# What makes a better minibinder for RecX?

The surface this minibinder covers on RecX, a regulatory protein from Gammaproteobacteria, is mostly one face of a helix, together with nearby loops and part of another helix. Nonpolar side chains run along that face, with charged ones at its edges.

Target sequence: MGYMDGKSTLVEVRVAAMDLLARREHSRRELHNKLERRFSEDQVAQALQTLAAEGLQSDSRFAEAFVRQRSQRGYGPLRIRQELRQRGISDALVAETLESCDVDWYEALEGVVERKYGGHPATDLKEKARRQRFLLYRGFAGEQIREVLD

Starting binder sequence: SRAKKLLELRLDRLELMVANGEDNPDIHQRIKIIKHALNYLDRQEEEERRRRRGGRGGRRRRRRRRRRR

Here is the predicted structure of the unmutated complex.
């Protein structure tokens, strides 16, 4: 690439970012990672700073949507916390989002168990242990798992 | 532009979803973003048209004369 028109490229970065946001909420880190494949770091950072200042990109809205979507797919709060951090959400915002969400984690856990095992009790200790490991992987607390499985 | 056409198609689809009863906050946020993007592109196109009329086209710009007395 020889000579570039900086204003034209910045417009392209902003439009690409808005196209991604039109499909779903994104964290700032997610957008950065996707866009740096096509554009320079400085132009990506500048475009994302502007979009965040305008409220078109929001880590807070991303985190809220993420919790809603992941909980509906049967993931527990411990895993969701880790996944949000991996996507660049601050520890404070992760805590705030999980505290303010309208998700009953016990009811969510019960739903996963019913969907996965159909109300059939474990036939032996090996099966019970397997179920516990699966639910721990899904991010539910061990104490809660034992209560539901017992 | 191609970007504008793609955004218009997404907007049409989302508005159809609302008309068919899929009216939720997520869809409204996406509609809001697309309308913002289309407005942004309209402003960029209008600025480009003004530059071409006021300048010599291409990359040249008319020089302004300033007189102070």
């Amino acid at each position: 690439m020889g000579y570039m028109d900086g204003k034209s490229t910045l417009v392209e970065v902003r439009v690409a970012a808005m196209d991604l946001l039109a499909r779903r909420e994104h964290s700032r880190r997610e957008l950065h990672n996707k866009l740096e494949r096509r554009f320079s770091e400085d132009q990506v950072a500048q475009a994302l700073q502007t979009l965040a200042a305008e409220g078109l990109q929001s880590d807070s809205r991303f985190a809220e949507a993420f919790v809603r979507q992941r909980s509906q797919r049967g993931y527990g709060p411990l895993r969701i916390r880790q996944e949000l951090r991996q996507r660049g959400i601050s520890d404070a915002l992760v805590a705030e989002t999980l505290e303010s969400c309208d998700v009953d984690w016990y009811e969510a856990l019960e739903g996963v168990v019913e969907r996965k095992y159909g109300g059939h009790p474990a036939t032996d200790l090996k099966e019970k242990a397997r179920r516990q490991r699966f639910l721990l992987y899904r991010g539910f607390a061990g104490e809660q798992i034992r209560e539901v499985l017992d | 532009s191609r970007a504008k056409k793609l955004l218009e198609l997404r907007l049409d689809r989302l508005e159809l979803m609302v008309a068919n009863g899929e009216d939720n906050p997520d869809i409204h946020q996406r509609i809001k973003i697309i309308k913002h993007a289309l407005n942004y592109l309209d402003r960029q196109e209008e600025e480009e048209r003004r530059r071409r009329r006021g300048g010599r086209g291409g990359r040249r710009r008319r020089r302004r004369r300033r007189r102070r007395r």

Every structure and outcome here is a computed prediction, and none comes from measurement.

The starting binder lays its second helix along this surface, while R10 on its first helix reaches target D19. Each variant is compared with the parent sequence, the best design up to that point. Substitutions are always in the binder, and RecX residues are marked as the target's.

## 1. R10T+Q44V+R51E+R67A

Is this combination favourable for binding?

Prediction: Neutral, neither favourable nor harmful, so the parent sequence stays. T10 gives up a salt bridge to target D19 but also removes a positive charge near target R23, effects that may offset each other. V44 rests on target V11 as Q44 does, and positions 51 and 67 make no lasting contact before or after. Binder R30 shifts its backbone hydrogen bonding, and E47 loses its salt bridge to target K7.

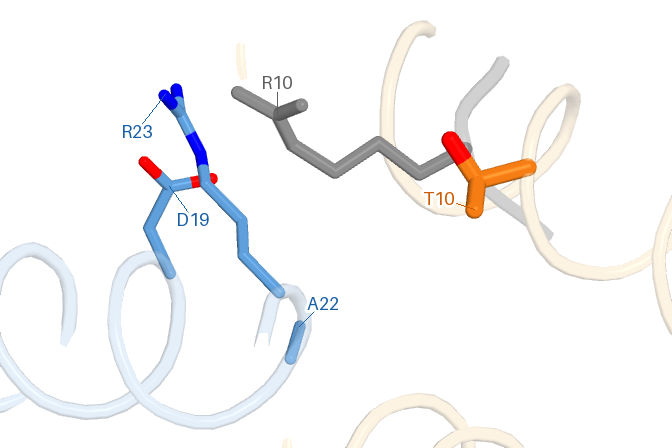
R10T near target D19, A22 and R23, with the old side chain gray, the new one orange and target residues blue. Each close-up shows one of several predicted models, with close polar atoms joined by dashes; the text counts only contacts that most of the models share.

## 2. R10H+Q29H+H36E+E47Q

How do these substitutions change affinity?

Prediction: They probably lower it, and are dropped. In the parent sequence, R10 and E47 form salt bridges with target D19 and K7, while Q29 and H36 touch target R61 and L56. The variant cannot be placed reliably, so the loss of those charge pairs is only a possible cause.

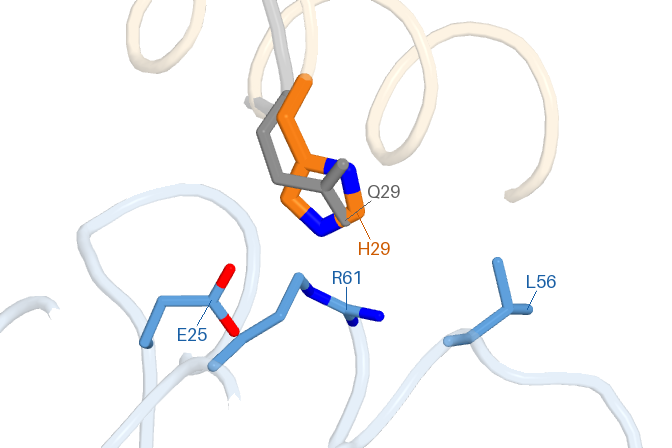
Q29H with target E25, L56 and R61.

## 3. I33V+Y40F

In what direction, if any, does this pair move binding?

Prediction: Upward, and the variant becomes the parent sequence. V33 keeps isoleucine's contacts with target L21 and A22 and adds target M18. F40 keeps tyrosine's contacts with target V11, R14 and M18 and adds target V15. Slightly trimmed side chains may fit this largely nonpolar face better, though neither substitution can be credited alone.

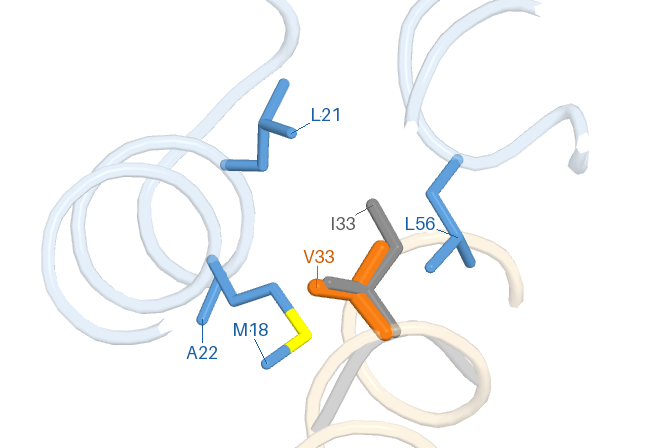
I33V among target M18, L21, A22 and L56.

## 4. R10K+D26L+Q29M+Q44W

Could this set be a favourable change for binding?

Prediction: No, strongly unfavourable, and it is discarded. Leucine cannot keep the salt bridge between D26 and target R68, and tryptophan may be too bulky where Q44 meets target V11. With no dependable model of the complex, both explanations are tentative.

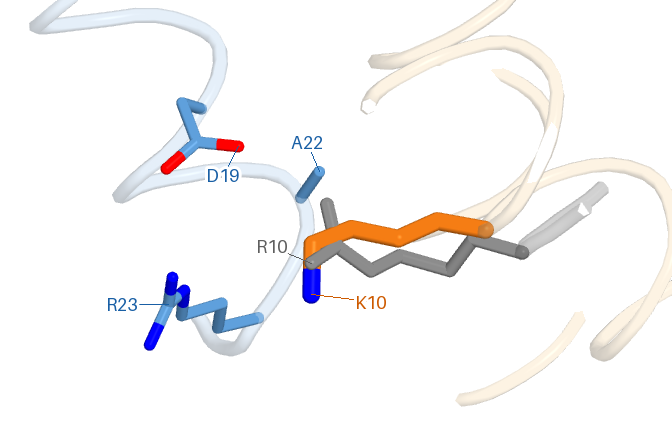
R10K beside target D19, A22 and R23.

## 5. L7Q+Q29M+H36Y+A37P

What do these substitutions do to affinity?

Prediction: They probably lower it sharply, so the parent sequence stands. There, A37 sits on target M18, Q29 and H36 touch target R61 and L56, and L7 grazes the surface. The variant's position on RecX is uncertain, but a proline in the middle of the main binding helix could well distort it.

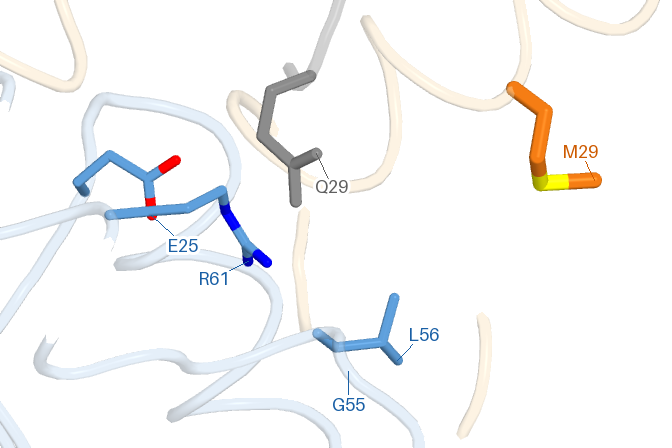
Q29M near target E25, G55, L56 and R61, with the variant laid onto the earlier design's pose.

## 6. L7A+R10W+L41F+Q44N

Which way, if any, does this combination move binding?

Prediction: Steeply downward, and it is not kept. Tryptophan cannot replace R10's salt bridge to target D19, and phenylalanine adds bulk where L41 brushes target V15. Positions 7 and 44 both shrink. No trustworthy bound arrangement emerges to show which change matters.

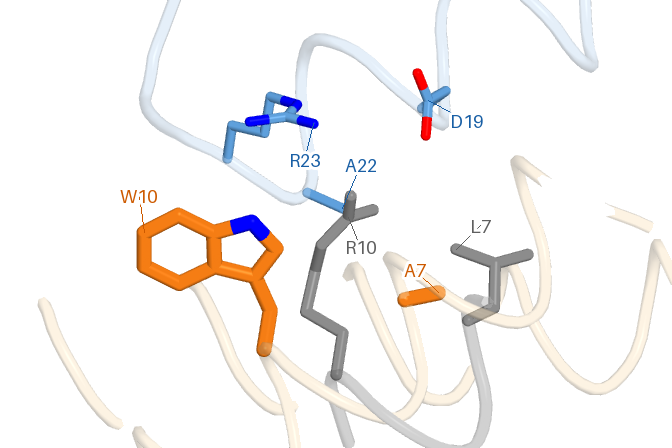
R10W and L7A with target D19, A22 and R23.

## 7. L6M+N39A

Is this pair favourable for binding?

Prediction: Yes, favourable, and both substitutions join the parent sequence. Neither position touches RecX consistently before or after, so the contacts do not explain the gain. Alanine generally suits a helix better than asparagine, which might steady the binder.

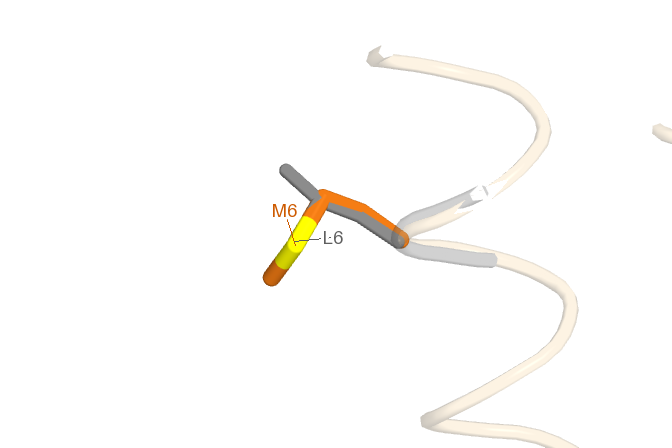
L6M, with no target residue close enough to be drawn.

## 8. R30E+Q44E

How does this pair change affinity?

Prediction: It probably lowers it greatly, and is dropped. R30 lies against target A22 and R23 and hydrogen-bonds to their backbone, whereas glutamate cannot donate such bonds. E44 also puts a charge where Q44 meets nonpolar target V11. Either could hurt, but the variant has no reliable placement to inspect.

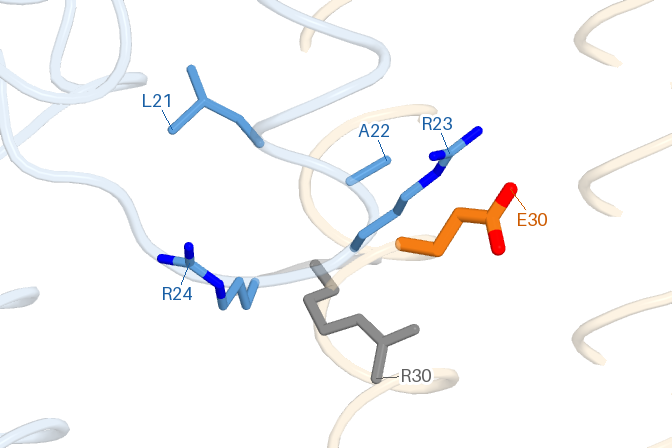
R30E beside target L21, A22, R23 and R24.

## 9. R10H+A37V

In what direction, if any, do these substitutions move binding?

Prediction: Far downward, leaving the parent sequence unchanged. H10 loses the salt bridge to target D19 and only grazes target A22. V37 still meets target M18, but binder V33 loses its contact there, and R30's hydrogen bonding moves from target A22 and R23 to target L21. The larger valine may be nudging the helix out of position.

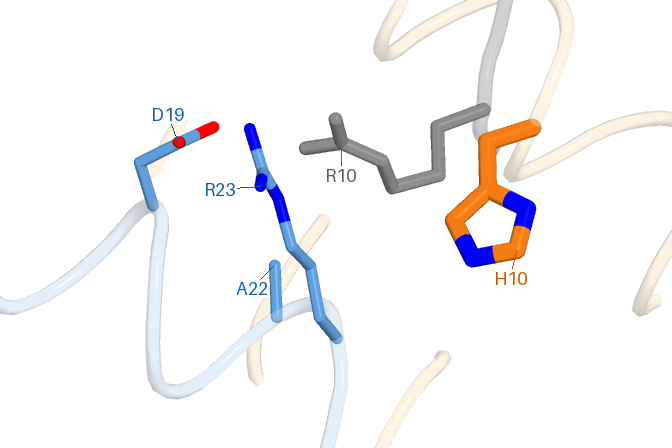
R10H near target D19, A22 and R23.

## 10. R10T+R30P

Does this pair favour binding?

Prediction: No, it is highly unfavourable and is discarded. It removes the side chains that pair with target D19 and bond to the backbone of target A22 and R23, and the resulting complex is uncertain. Since variant 1 tolerates R10T, suspicion falls mainly on the proline, which can also disrupt a helix.

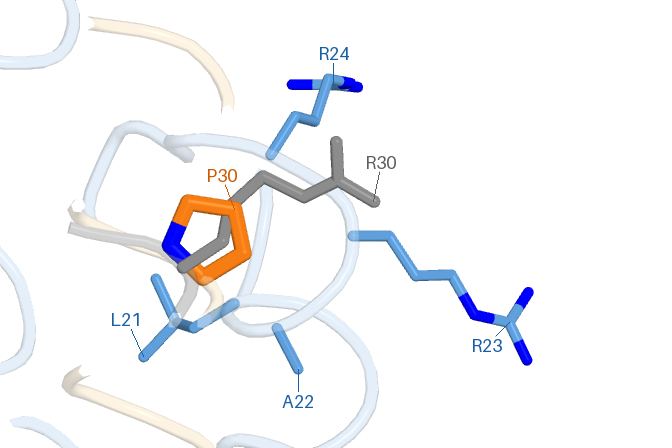
R30P with target L21, A22, R23 and R24.

## 11. Q29H+K32L

What happens to affinity with these substitutions?

Prediction: It probably falls a long way, so the parent sequence stays. H29 hydrogen-bonds to target R61, which Q29 simply rests against, and touches target E25. However, L32 loses lysine's contact with target L56, and F40 leaves target V15. Binder R43 approaches the like-charged target R14, while E47 pairs with target K7. The losses may outweigh the new polar contacts.

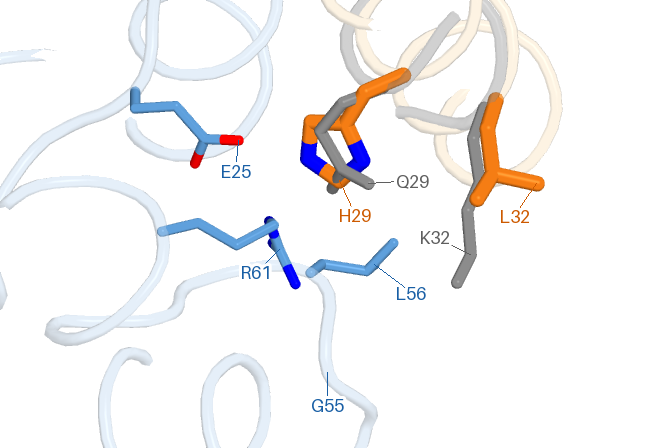
Q29H and K32L near target E25, G55, L56 and R61.

## 12. R10Y+K32I

Which way, if any, does this pair shift binding?

Prediction: Sharply downward, and it is not kept. Y10 lies against target A22 and R23 in place of the salt bridge to target D19. I32 loses contact with target L56, as L32 does, suggesting that lysine's long chain provides useful reach.

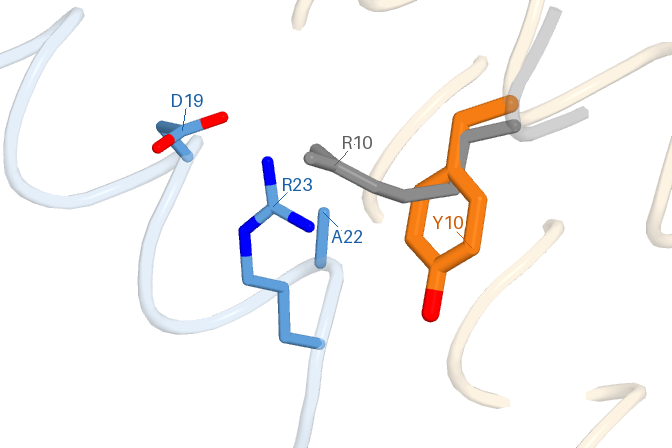
R10Y beside target D19, A22 and R23.

## 13. I34E+F40L

Are these substitutions favourable for binding?

Prediction: No, very unfavourable, and both are dropped. E34 still touches target A22, but a charge probably suits that nonpolar spot less than isoleucine does. L40 holds target V11 and R14 but, unlike F40, misses target V15. Binder R30 also loses its hold on target R23.

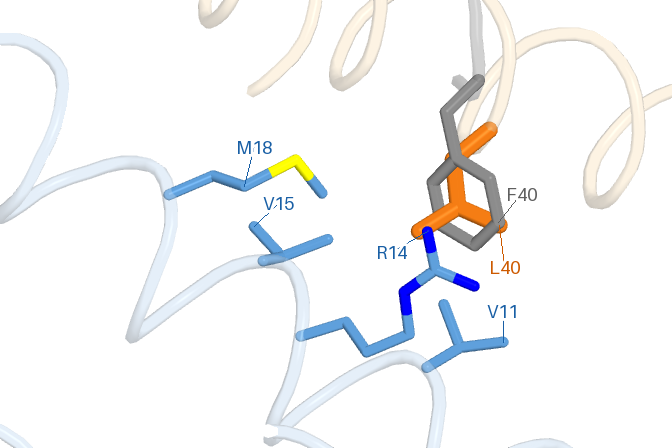
F40L among target V11, R14, V15 and M18.

## 14. L7R+R10W+H36Y+F40D

How does this combination change affinity?

Prediction: It probably lowers it, so the parent sequence stands. R7 takes over the salt bridge to target D19, W10 rests on target A22, and Y36 keeps the contact with target L56. D40 forms a salt bridge with target R14 but gives up the ring's packing on target V11 and V15. The new charge pairs may compensate only in part.

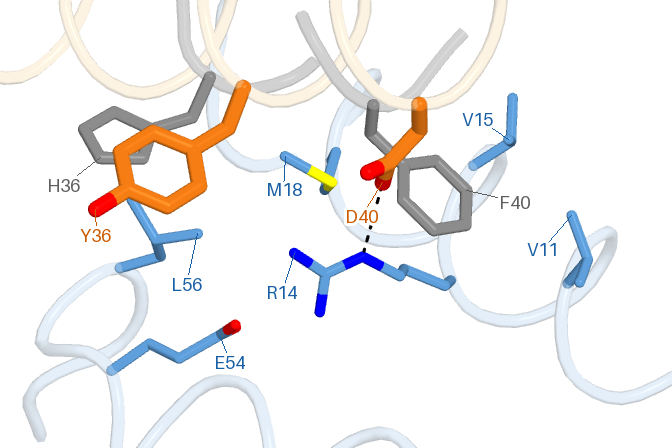
F40D and H36Y with target V11, R14, V15, M18, E54 and L56.

## 15. R10E+D26E+A37N+Q44R

In what direction, if any, does this set move binding?

Prediction: Far downward, and it is discarded. E10 would repel target D19, the partner of R10, and N37 brings a larger, polar group to where alanine meets target M18. These are chemical inferences, since the variant cannot be positioned with confidence.

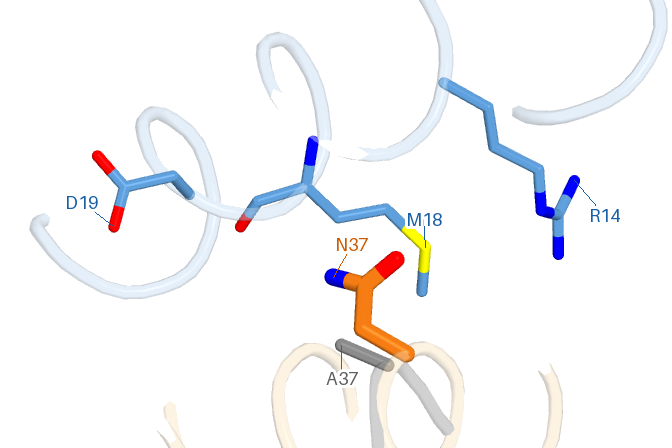
A37N near target R14, M18 and D19, with the variant laid onto the earlier design's pose.

## 16. R10S+A37V

Is this pair a favourable change for binding?

Prediction: No, strongly unfavourable, and it is not kept. S10 loses the link to target D19. V37 stays on target M18, while binder V33 again loses that contact. Given the echo of variant 9 and the tolerance of R10T in variant 1, crowding by valine is a plausible cause.

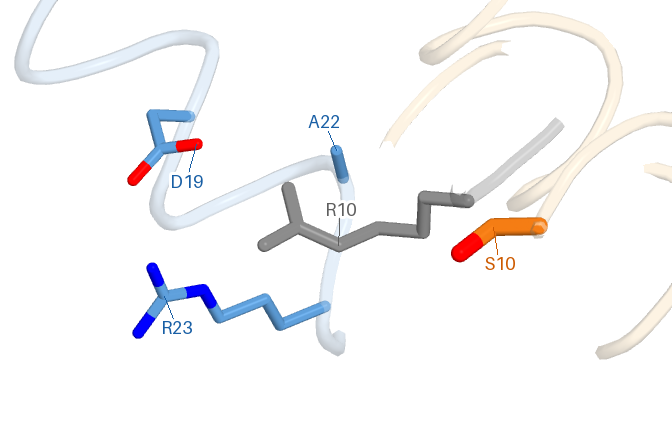
R10S near target D19, A22 and R23.

## 17. L7F+E8Q+Q44V+R51E

What do these substitutions do to affinity?

Prediction: They probably raise it greatly, and the variant becomes the parent sequence. Where L7 only brushes target D19, F7 lies across target V15, M18 and D19. E51 gains a salt bridge to target K7, V44 keeps the contact with target V11, and position 8 stays clear of RecX. Binder M6 now touches target D19, although R43 nears the positive target R14. Q44V and R51E also appear in neutral variant 1, which points toward F7 without isolating it.

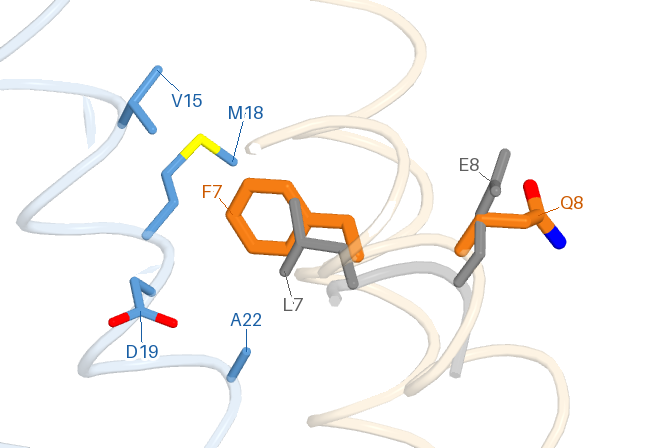
L7F and E8Q with target V15, M18, D19 and A22.

## 18. F7V+H36F+F40L+E47G

Which way, if any, does this combination move binding?

Prediction: Steeply downward, so the parent sequence stays. V7 loses F7's contacts, L40 misses target V15, and G47 gives up a salt bridge to target K7 and may loosen the helix. F36 keeps target L56 and adds target E54, while Q29 and V33 gain contacts with target G55 and L56, apparently too little to compensate.

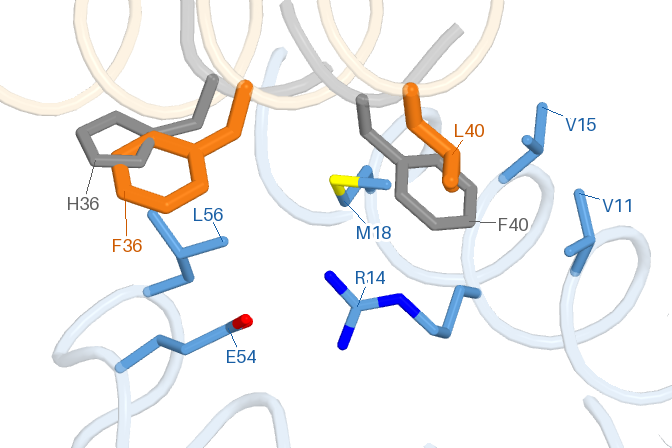
F40L and H36F with target V11, R14, V15, M18, E54 and L56.

## Which design comes out best?

Variant 17 does, with far better predicted binding than the start. It carries I33V+Y40F, L6M+N39A and L7F+E8Q+Q44V+R51E, and its interface is modelled with confidence.

Final binder sequence: SRAKKMFQLRLDRLELMVANGEDNPDIHQRIKVIKHALAFLDRVEEEERRERRGGRGGRRRRRRRRRRR

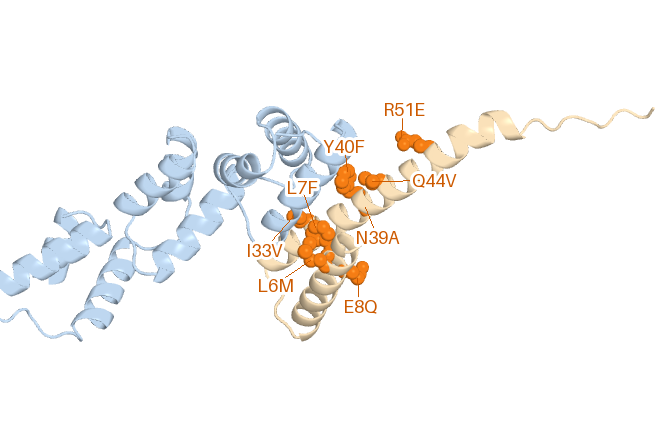
The final complex, with the target pale blue, the binder pale orange and side chains that differ from the start as orange spheres.

## What does RecX want from a binder?

The predictions favour close nonpolar cover of target V11, V15, M18, L21 and A22. The binder supplies it with phenylalanines at 7 and 40, valines at 33 and 44, I34, L41 and a small alanine at 37.

Around that core, the favoured design uses R30 to hydrogen-bond to the backbone of target A22, K32 and H36 to cover target L56, and Q29 to meet target R61. Binder E47 and E51 pair with target K7. R10 pairs with target D19, although one variant loses this bridge at no net predicted cost.

The predictions argue against proline in the binding helix, larger residues at 37, replacement of R30 or K32, an acid at 34, and loss of the aromatic rings at 7 and 40. Every variant changes several positions, so each preference is an inference from combined substitutions.